A minibinder against the Fe-S cluster assembly protein IscA

The surface that this binder covered on IscA, an iron-binding protein from Bacillales, was made of largely hydrophobic strands, one face of a helix, and a loop rich in glycine and proline. All structures and binding outcomes described here were computed, and none was measured.

Target sequence: MIITNEAELLLKEFLDAHGLEGIRLTVEAGDHGPQFSITFDEPQEFDVIQKIRGIRVAVDAQLTDTDLLVLDAEEGPGGRGIVLRS

Starting binder, 91 residues: SRLIVPPFPGGYVVNIFSDEDSDIAVANISPVKGDLSIDIAKEIFKAVAEYYSEEFTEIIANFESNGERYVLTWTKDEDGESTYTLEKIDN

This is the structural model for those sequences.
Amino acid sequence: MIITNEAELLLKEFLDAHGLEGIRLTVEAGDHGPQFSITFDEPQEFDVIQKIRGIRVAVDAQLTDTDLLVLDAEEGPGGRGIVLRS
Amino acid sequence: SRLIVPPFPGGYVVNIFSDEDSDIAVANISPVKGDLSIDIAKEIFKAVAEYYSEEFTEIIANFESNGERYVLTWTKDEDGESTYTLEKIDN
């Protein structure tokens, strides 16, 4: 996983504002099949833990091929937000 | 495919996913901490649907409130009219 400079700054600001230590990347079930999800939950027991640009990233052990994912910044409905690109 | 995670005031997270050529998006709404009320989920979902109304014709959002699962749906018909629905999921 790659985190851009803009995504790093936004994430660090959000984590600090909410007293959080990192992000968690998961797959959630949906009406249209499995989908990626980013949450601010605590790591689970078998998560693969990485530190990228000073941010703790917990990856669900069932996820593979996450090395090519890019976490970037983009405008959204609540202001500037995070986007995950593959 | 594309995942969008817009921040919302008050500590809420929205994950929005769509395939590249799809006019349908699937979303999840969750709180950073505590529980998400149905009223707040509706407010967030309306903002999301309005922002992405030119990109999609349907958005389906899942969320949990008080241990119960819900689905919010926004659709836009051929006349450009929006319809919102809320369903509780019994499982």

At the start, the binder's first strand paired with a target strand, L3 and V5 making backbone hydrogen bonds to target L84 and I82. Binder N15 hydrogen-bonded to the backbone of target I38, and binder V32 lay against target F14, H18 and L20. Binder P6, F8, V48, Y51 and Y52 surrounded P77 in the target loop. Each mutant was made from the best design so far.

The I4L mutant was predicted to bind about as well as the starting design. In the first strand, isoleucine had only grazed target E74, I82 and V83. Leucine settled against E74 and V83, but binder N15 lost its packing with target I38, perhaps offsetting the gain. The mutation was not kept.

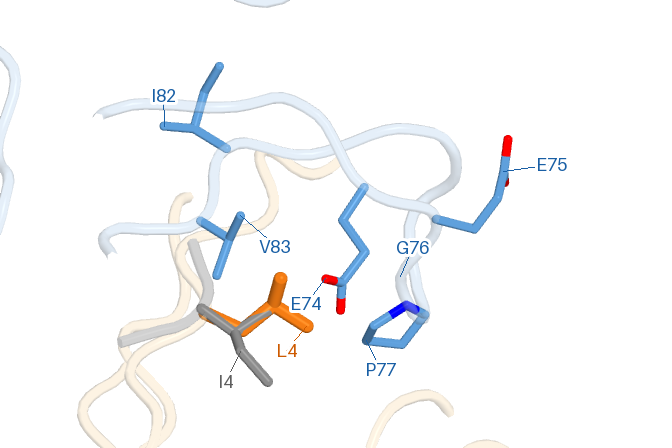
I4L beside target E74, I82 and V83, with the old side chain gray, the new one orange and target residues blue. The close-ups each come from a single predicted structure, whose polar contacts are dashed; some don't hold up in repeat predictions, and the text doesn't count them.

With V5M and N15F, the binder was expected to bind less tightly. V5 had rested on target I38 and I82, and N15, in the second strand, on target S37 and I38. The larger side chains may have crowded this region, but the mutant could not be placed reliably, and neither mutation could be blamed alone. Both were dropped.

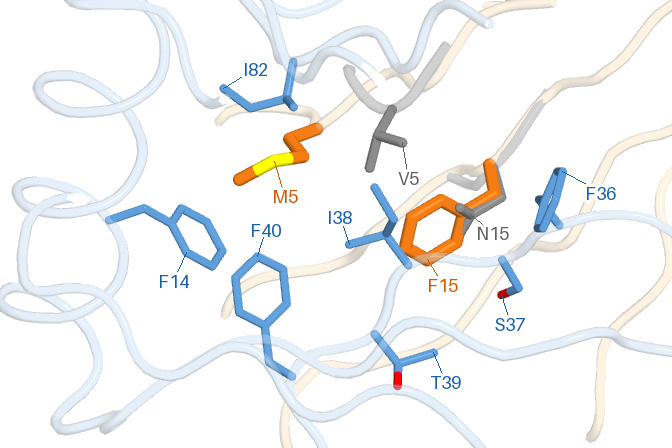
V5M and N15F, laid onto the earlier design's pose, near target S37, I38 and I82.

Binding was next modelled for I60N, and the result was rough parity with the starting design, which stayed in place. Isoleucine in the fourth strand had brushed target D31, whereas asparagine made no lasting contact. Contacts along the first strand shifted, the backbone bond to target I82 passing from binder V5 to L3, without evident benefit.

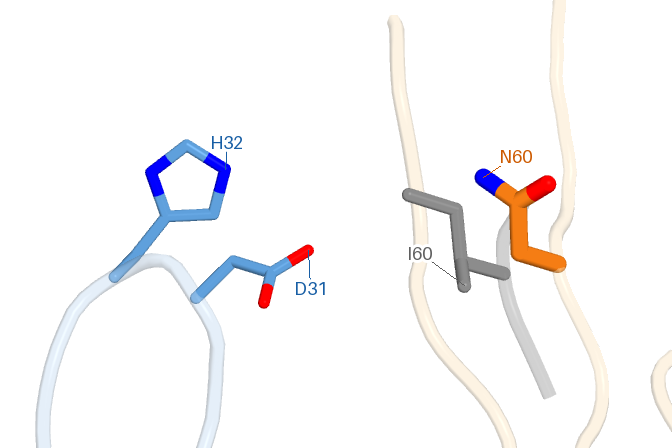
I60N with target D31 and H32.

Predicted affinity fell with V48Y, and the mutation was discarded. Valine in the binder's helix had sat against target P77. A tyrosine ring may have been too bulky for that space, although no dependable bound arrangement emerged to show this.

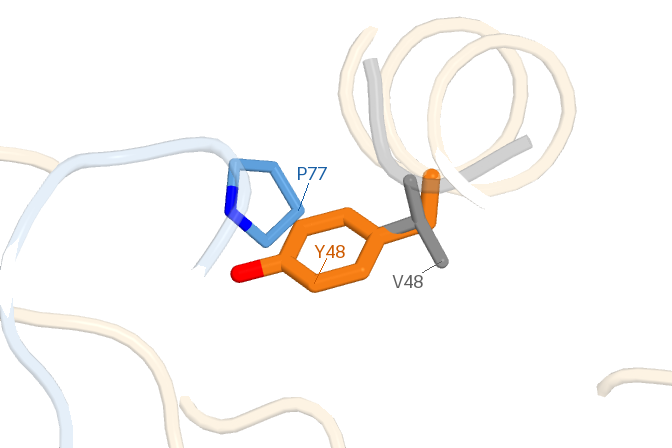
V48Y with target P77.

Compared with the starting design, the G11T mutant was probably the weaker binder, and it was set aside. Glycine in the second strand had lain just within reach of target H18. Threonine adds bulk and restricts the backbone, but the mutant's placement was too uncertain to tell whether either mattered.

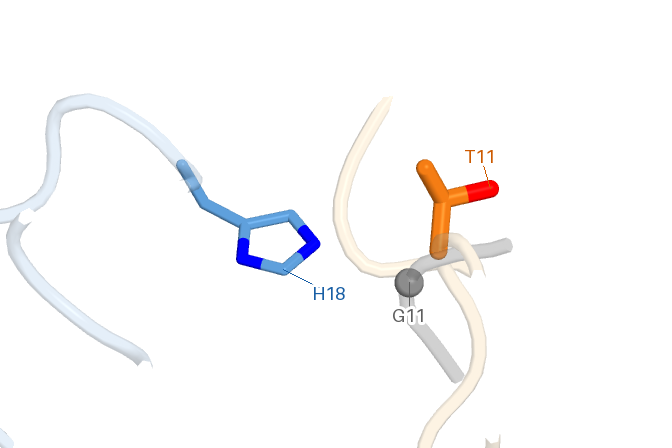
G11T with target H18.

The double mutant F8Y and Y51H was a weaker predicted binder than the starting design. Both original rings had leaned on target P77, and Y51 also on target G76. More polar rings may have suited this loop less well, though the complex was poorly defined and the two effects could not be separated. Neither mutation was kept.

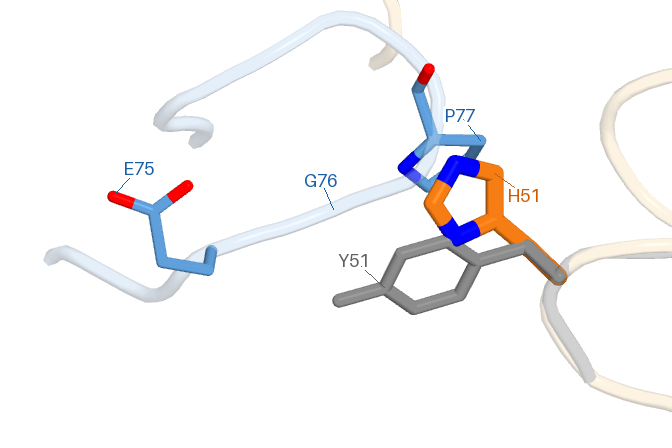
Y51H, laid onto the earlier design's pose, near target E75, G76 and P77.

With P6F and I16L, the binder was expected to bind more tightly, and this became the best design so far. Proline in the first strand had met only target P77, while phenylalanine spread across G76, P77 and G81, where the glycines leave backbone exposed. Binder V5 and N15 gave up some packing. Position 16 had no stable target contact before or after, which made F6 the likelier contributor, but the mutations were not tested apart.

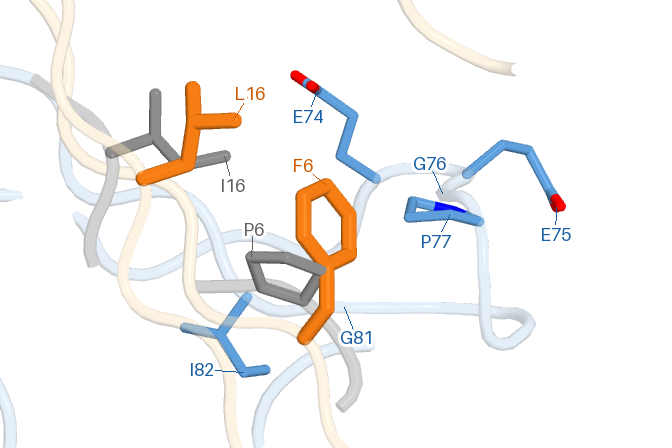
P6F and I16L with target G76, P77 and G81.

For A47E, computed binding was about level with the best design so far, and alanine stayed. At this helix position alanine had skimmed target P77. Glutamate extended toward target G78 as well, but engaged neither residue firmly.

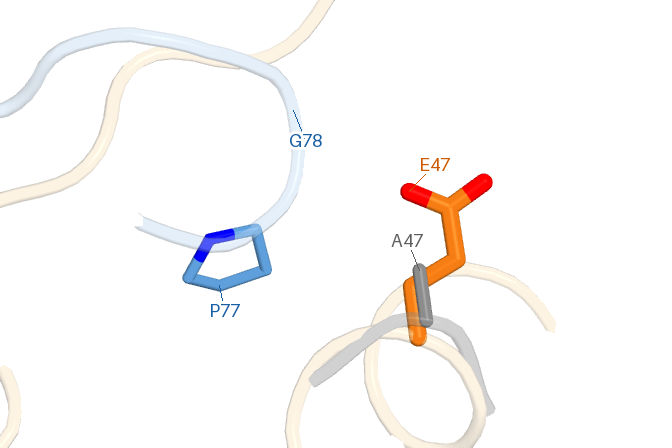
A47E with target P77 and G78.

Predicted affinity improved with P7L, which was carried forward. Proline in the first strand had rested on target F14, whereas leucine reached L10, F14 and F40, plausibly filling this hydrophobic patch more completely. Binder V32 also gained contact with target F40, and binder K33 bonded to the backbone of target H18, although binder F6 left target G81.

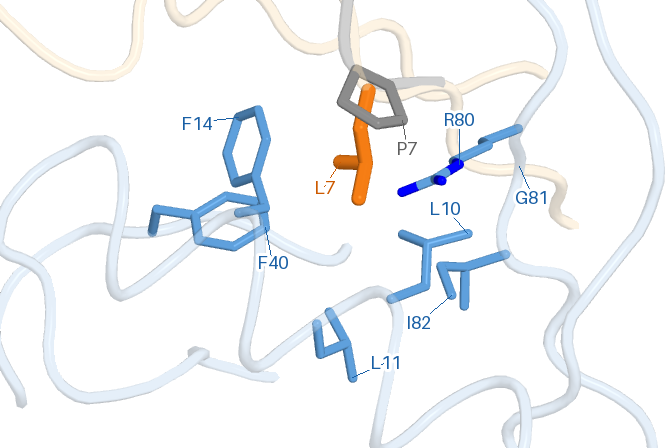
P7L with target L10, F14 and F40.

Against this new best design, a repeat of I4L was probably the stronger binder, and it was kept. Leucine replaced the glancing contacts of isoleucine with packing on target V83, and binder F6 regained target G81. Since the same mutation had been neutral earlier, its value seemed to depend on the intervening changes, perhaps those in the same strand.

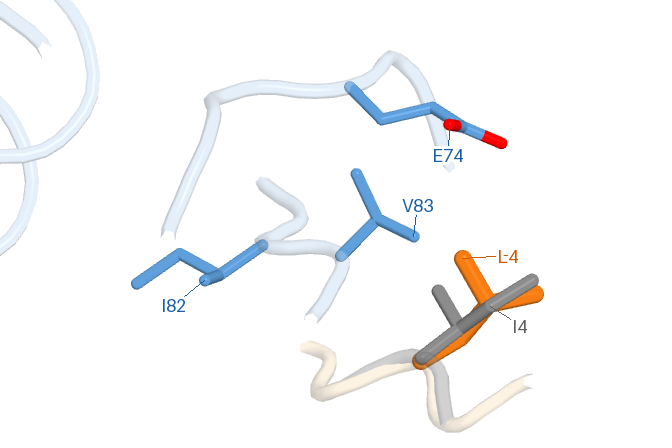
I4L with target E74, I82 and V83.

The D19W mutant differed little from the best design so far in predicted binding and was not adopted. In a binder loop, tryptophan lay against target H32, which aspartate had scarcely reached, and binder F17 picked up target F36. The added contact brought no clear advantage.

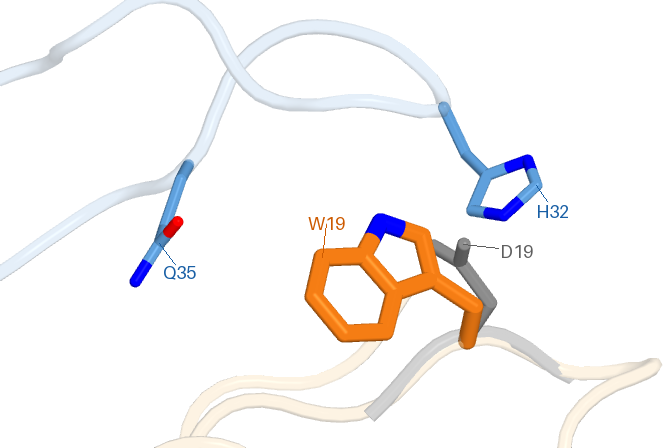
D19W with target H32 and Q35.

With L7V and N15Y, the binder was expected to bind far less tightly, and both were rejected. L7 had contacted target L10, F14 and F40 and made a backbone hydrogen bond to R80, but valine kept only F14. Tyrosine lost the asparagine's bond to the backbone of target I38 and merely grazed I38 and T39. Binder L3 also came away from target F36 and I38. Either mutation could have driven this broad loosening.

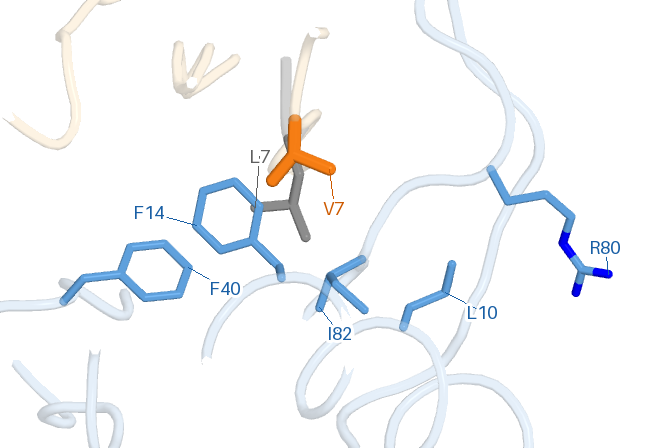
L7V with target L10, F14, F40 and R80.

Binding was modelled for Y51W, and the result was near parity, so tyrosine remained. The larger ring on the binder's helix added target E75 to the existing contacts with G76 and P77. Meanwhile binder L7 lost target L10, which may have cancelled any benefit.

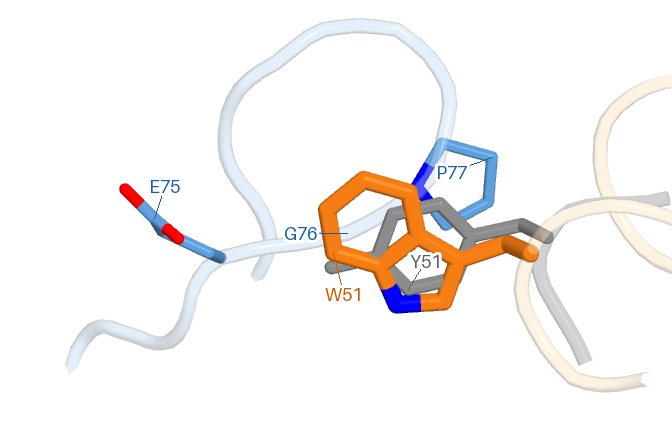
Y51W with target E75, G76 and P77.

When A47E was tried again, predicted affinity rose, and the mutation was retained. Where alanine had hardly met target P77, glutamate now packed against it and hydrogen-bonded to the backbone of G78, although binder L7 lost target L10. A carboxylate suits an exposed backbone amide, and the leucines acquired at positions 4 and 7 may have helped bring the two within reach.

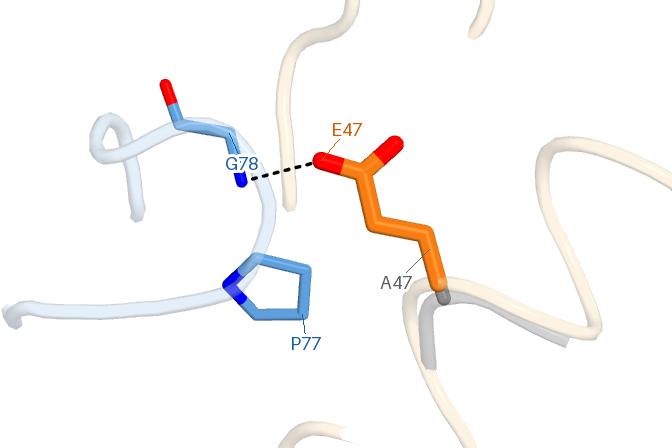
A47E with target P77 and G78.

Relative to the best design so far, L7V alone gave a much weaker predicted binder, and leucine stayed. Valine still touched target F14 and F40, but the backbone bond to target R80 disappeared. Binder L4 also lost target E74, and binder E47 its bond to target G78. The shorter, beta-branched side chain may have reached the hydrophobic patch only by pulling the strand out of position. A large loss thus did not require N15Y.

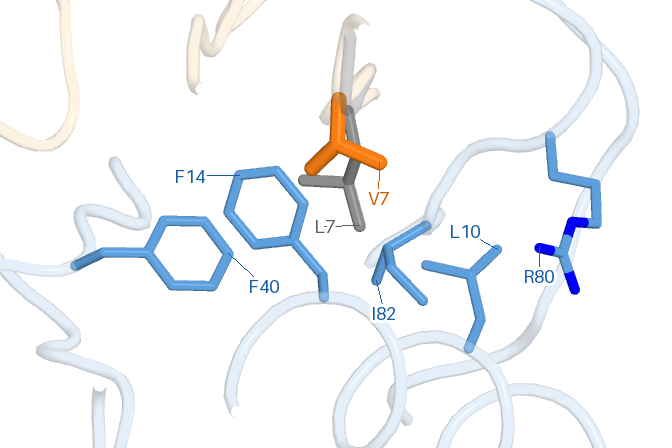
L7V with target F14, F40 and R80.

With F6L, the binder was expected to bind more tightly, and the mutation was carried forward. Leucine kept target P77 but gave up the ring's contacts with G76 and G81. Binder R2 gained packing on target V83, while binder L3 and V48 left target I38 and P77, respectively, and binder E47 lost its bond to target G78. These contacts did not readily explain the improvement.

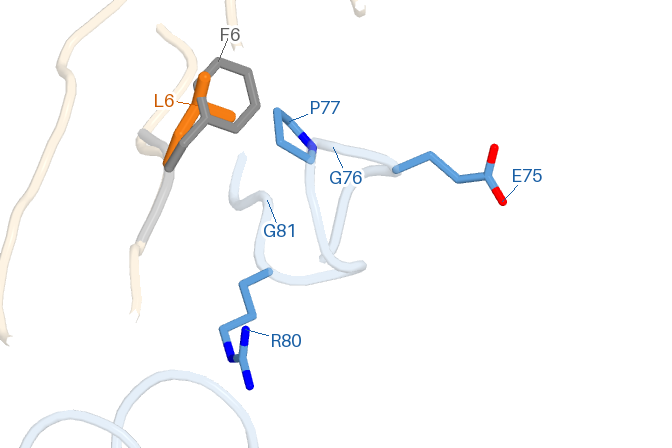
F6L with target G76, P77 and G81.

For P9Q, computed binding roughly matched the best design so far, which was left unchanged. Proline in a binder loop had rested on target R80, and glutamine only brushed it, suggesting that this contact contributed little.

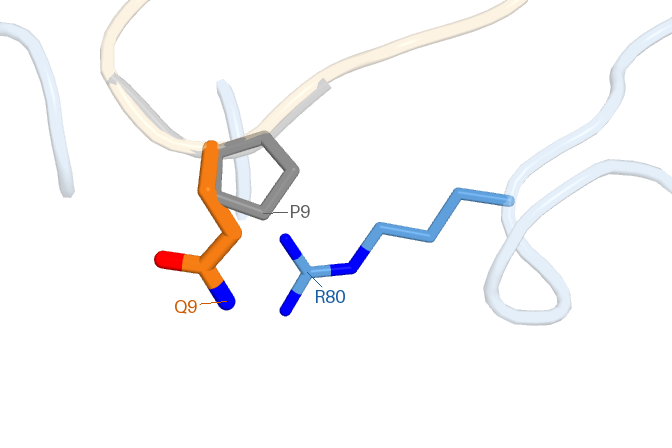
P9Q with target R80.

Predicted affinity diminished with the pair L3F and N15F, and neither was kept. F3 preserved the backbone bond to target L84 and the packing on S37 and L84, but lost F36. F15 lay against target I38 without the asparagine's hydrogen bond. Binder F17 gained target H32, and binder R2 lost target V83. The missing hydrogen bond was a plausible cost, though it could not be separated from the change at position 3.

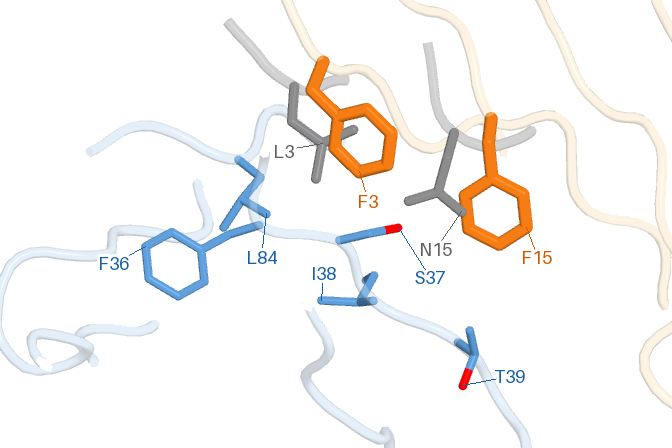
L3F and N15F with target F36, S37, I38 and L84.

The best design overall was the one produced by F6L. It carried I4L, P6L, P7L, I16L and A47E relative to the start and was predicted to bind far better, with a confidently modelled interface.

Final binder: SRLLVLLFPGGYVVNLFSDEDSDIAVANISPVKGDLSIDIAKEIFKEVAEYYSEEFTEIIANFESNGERYVLTWTKDEDGESTYTLEKIDN

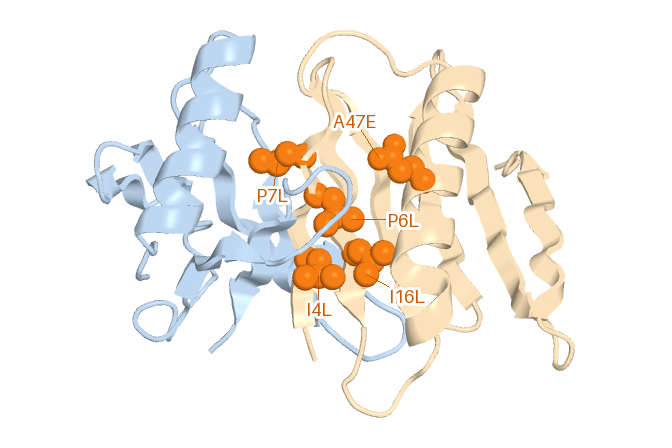
The whole final complex, with the target pale blue, the binder pale orange and side chains that differ from the start as orange spheres.

On this target, the predictions favored a binder strand whose backbone paired with target L84, I82 and R80 through positions 3, 5 and 7, and whose side chains there were aliphatic. Leucine at position 7, against target F14 and F40, was the clearest preference, outperforming both proline and valine. Leucine was also preferred at position 6, against target P77, and at position 4, against target V83. Around P77, the favored design kept binder F8, Y51 and Y52 and added E47. Both L4 and E47 helped only after other mutations, so a neutral change could be worth revisiting.

The predictions argued most strongly against valine at binder position 7, and also against tyrosine at 48 and threonine at 11. They favored keeping binder N15, with its bond to the backbone of target I38: every mutant with an aromatic residue there fared worse, although each carried a second mutation. Tryptophan at 19 or 51 enlarged the local contact without improving predicted binding, suggesting that fit along the paired strand mattered more than added bulk.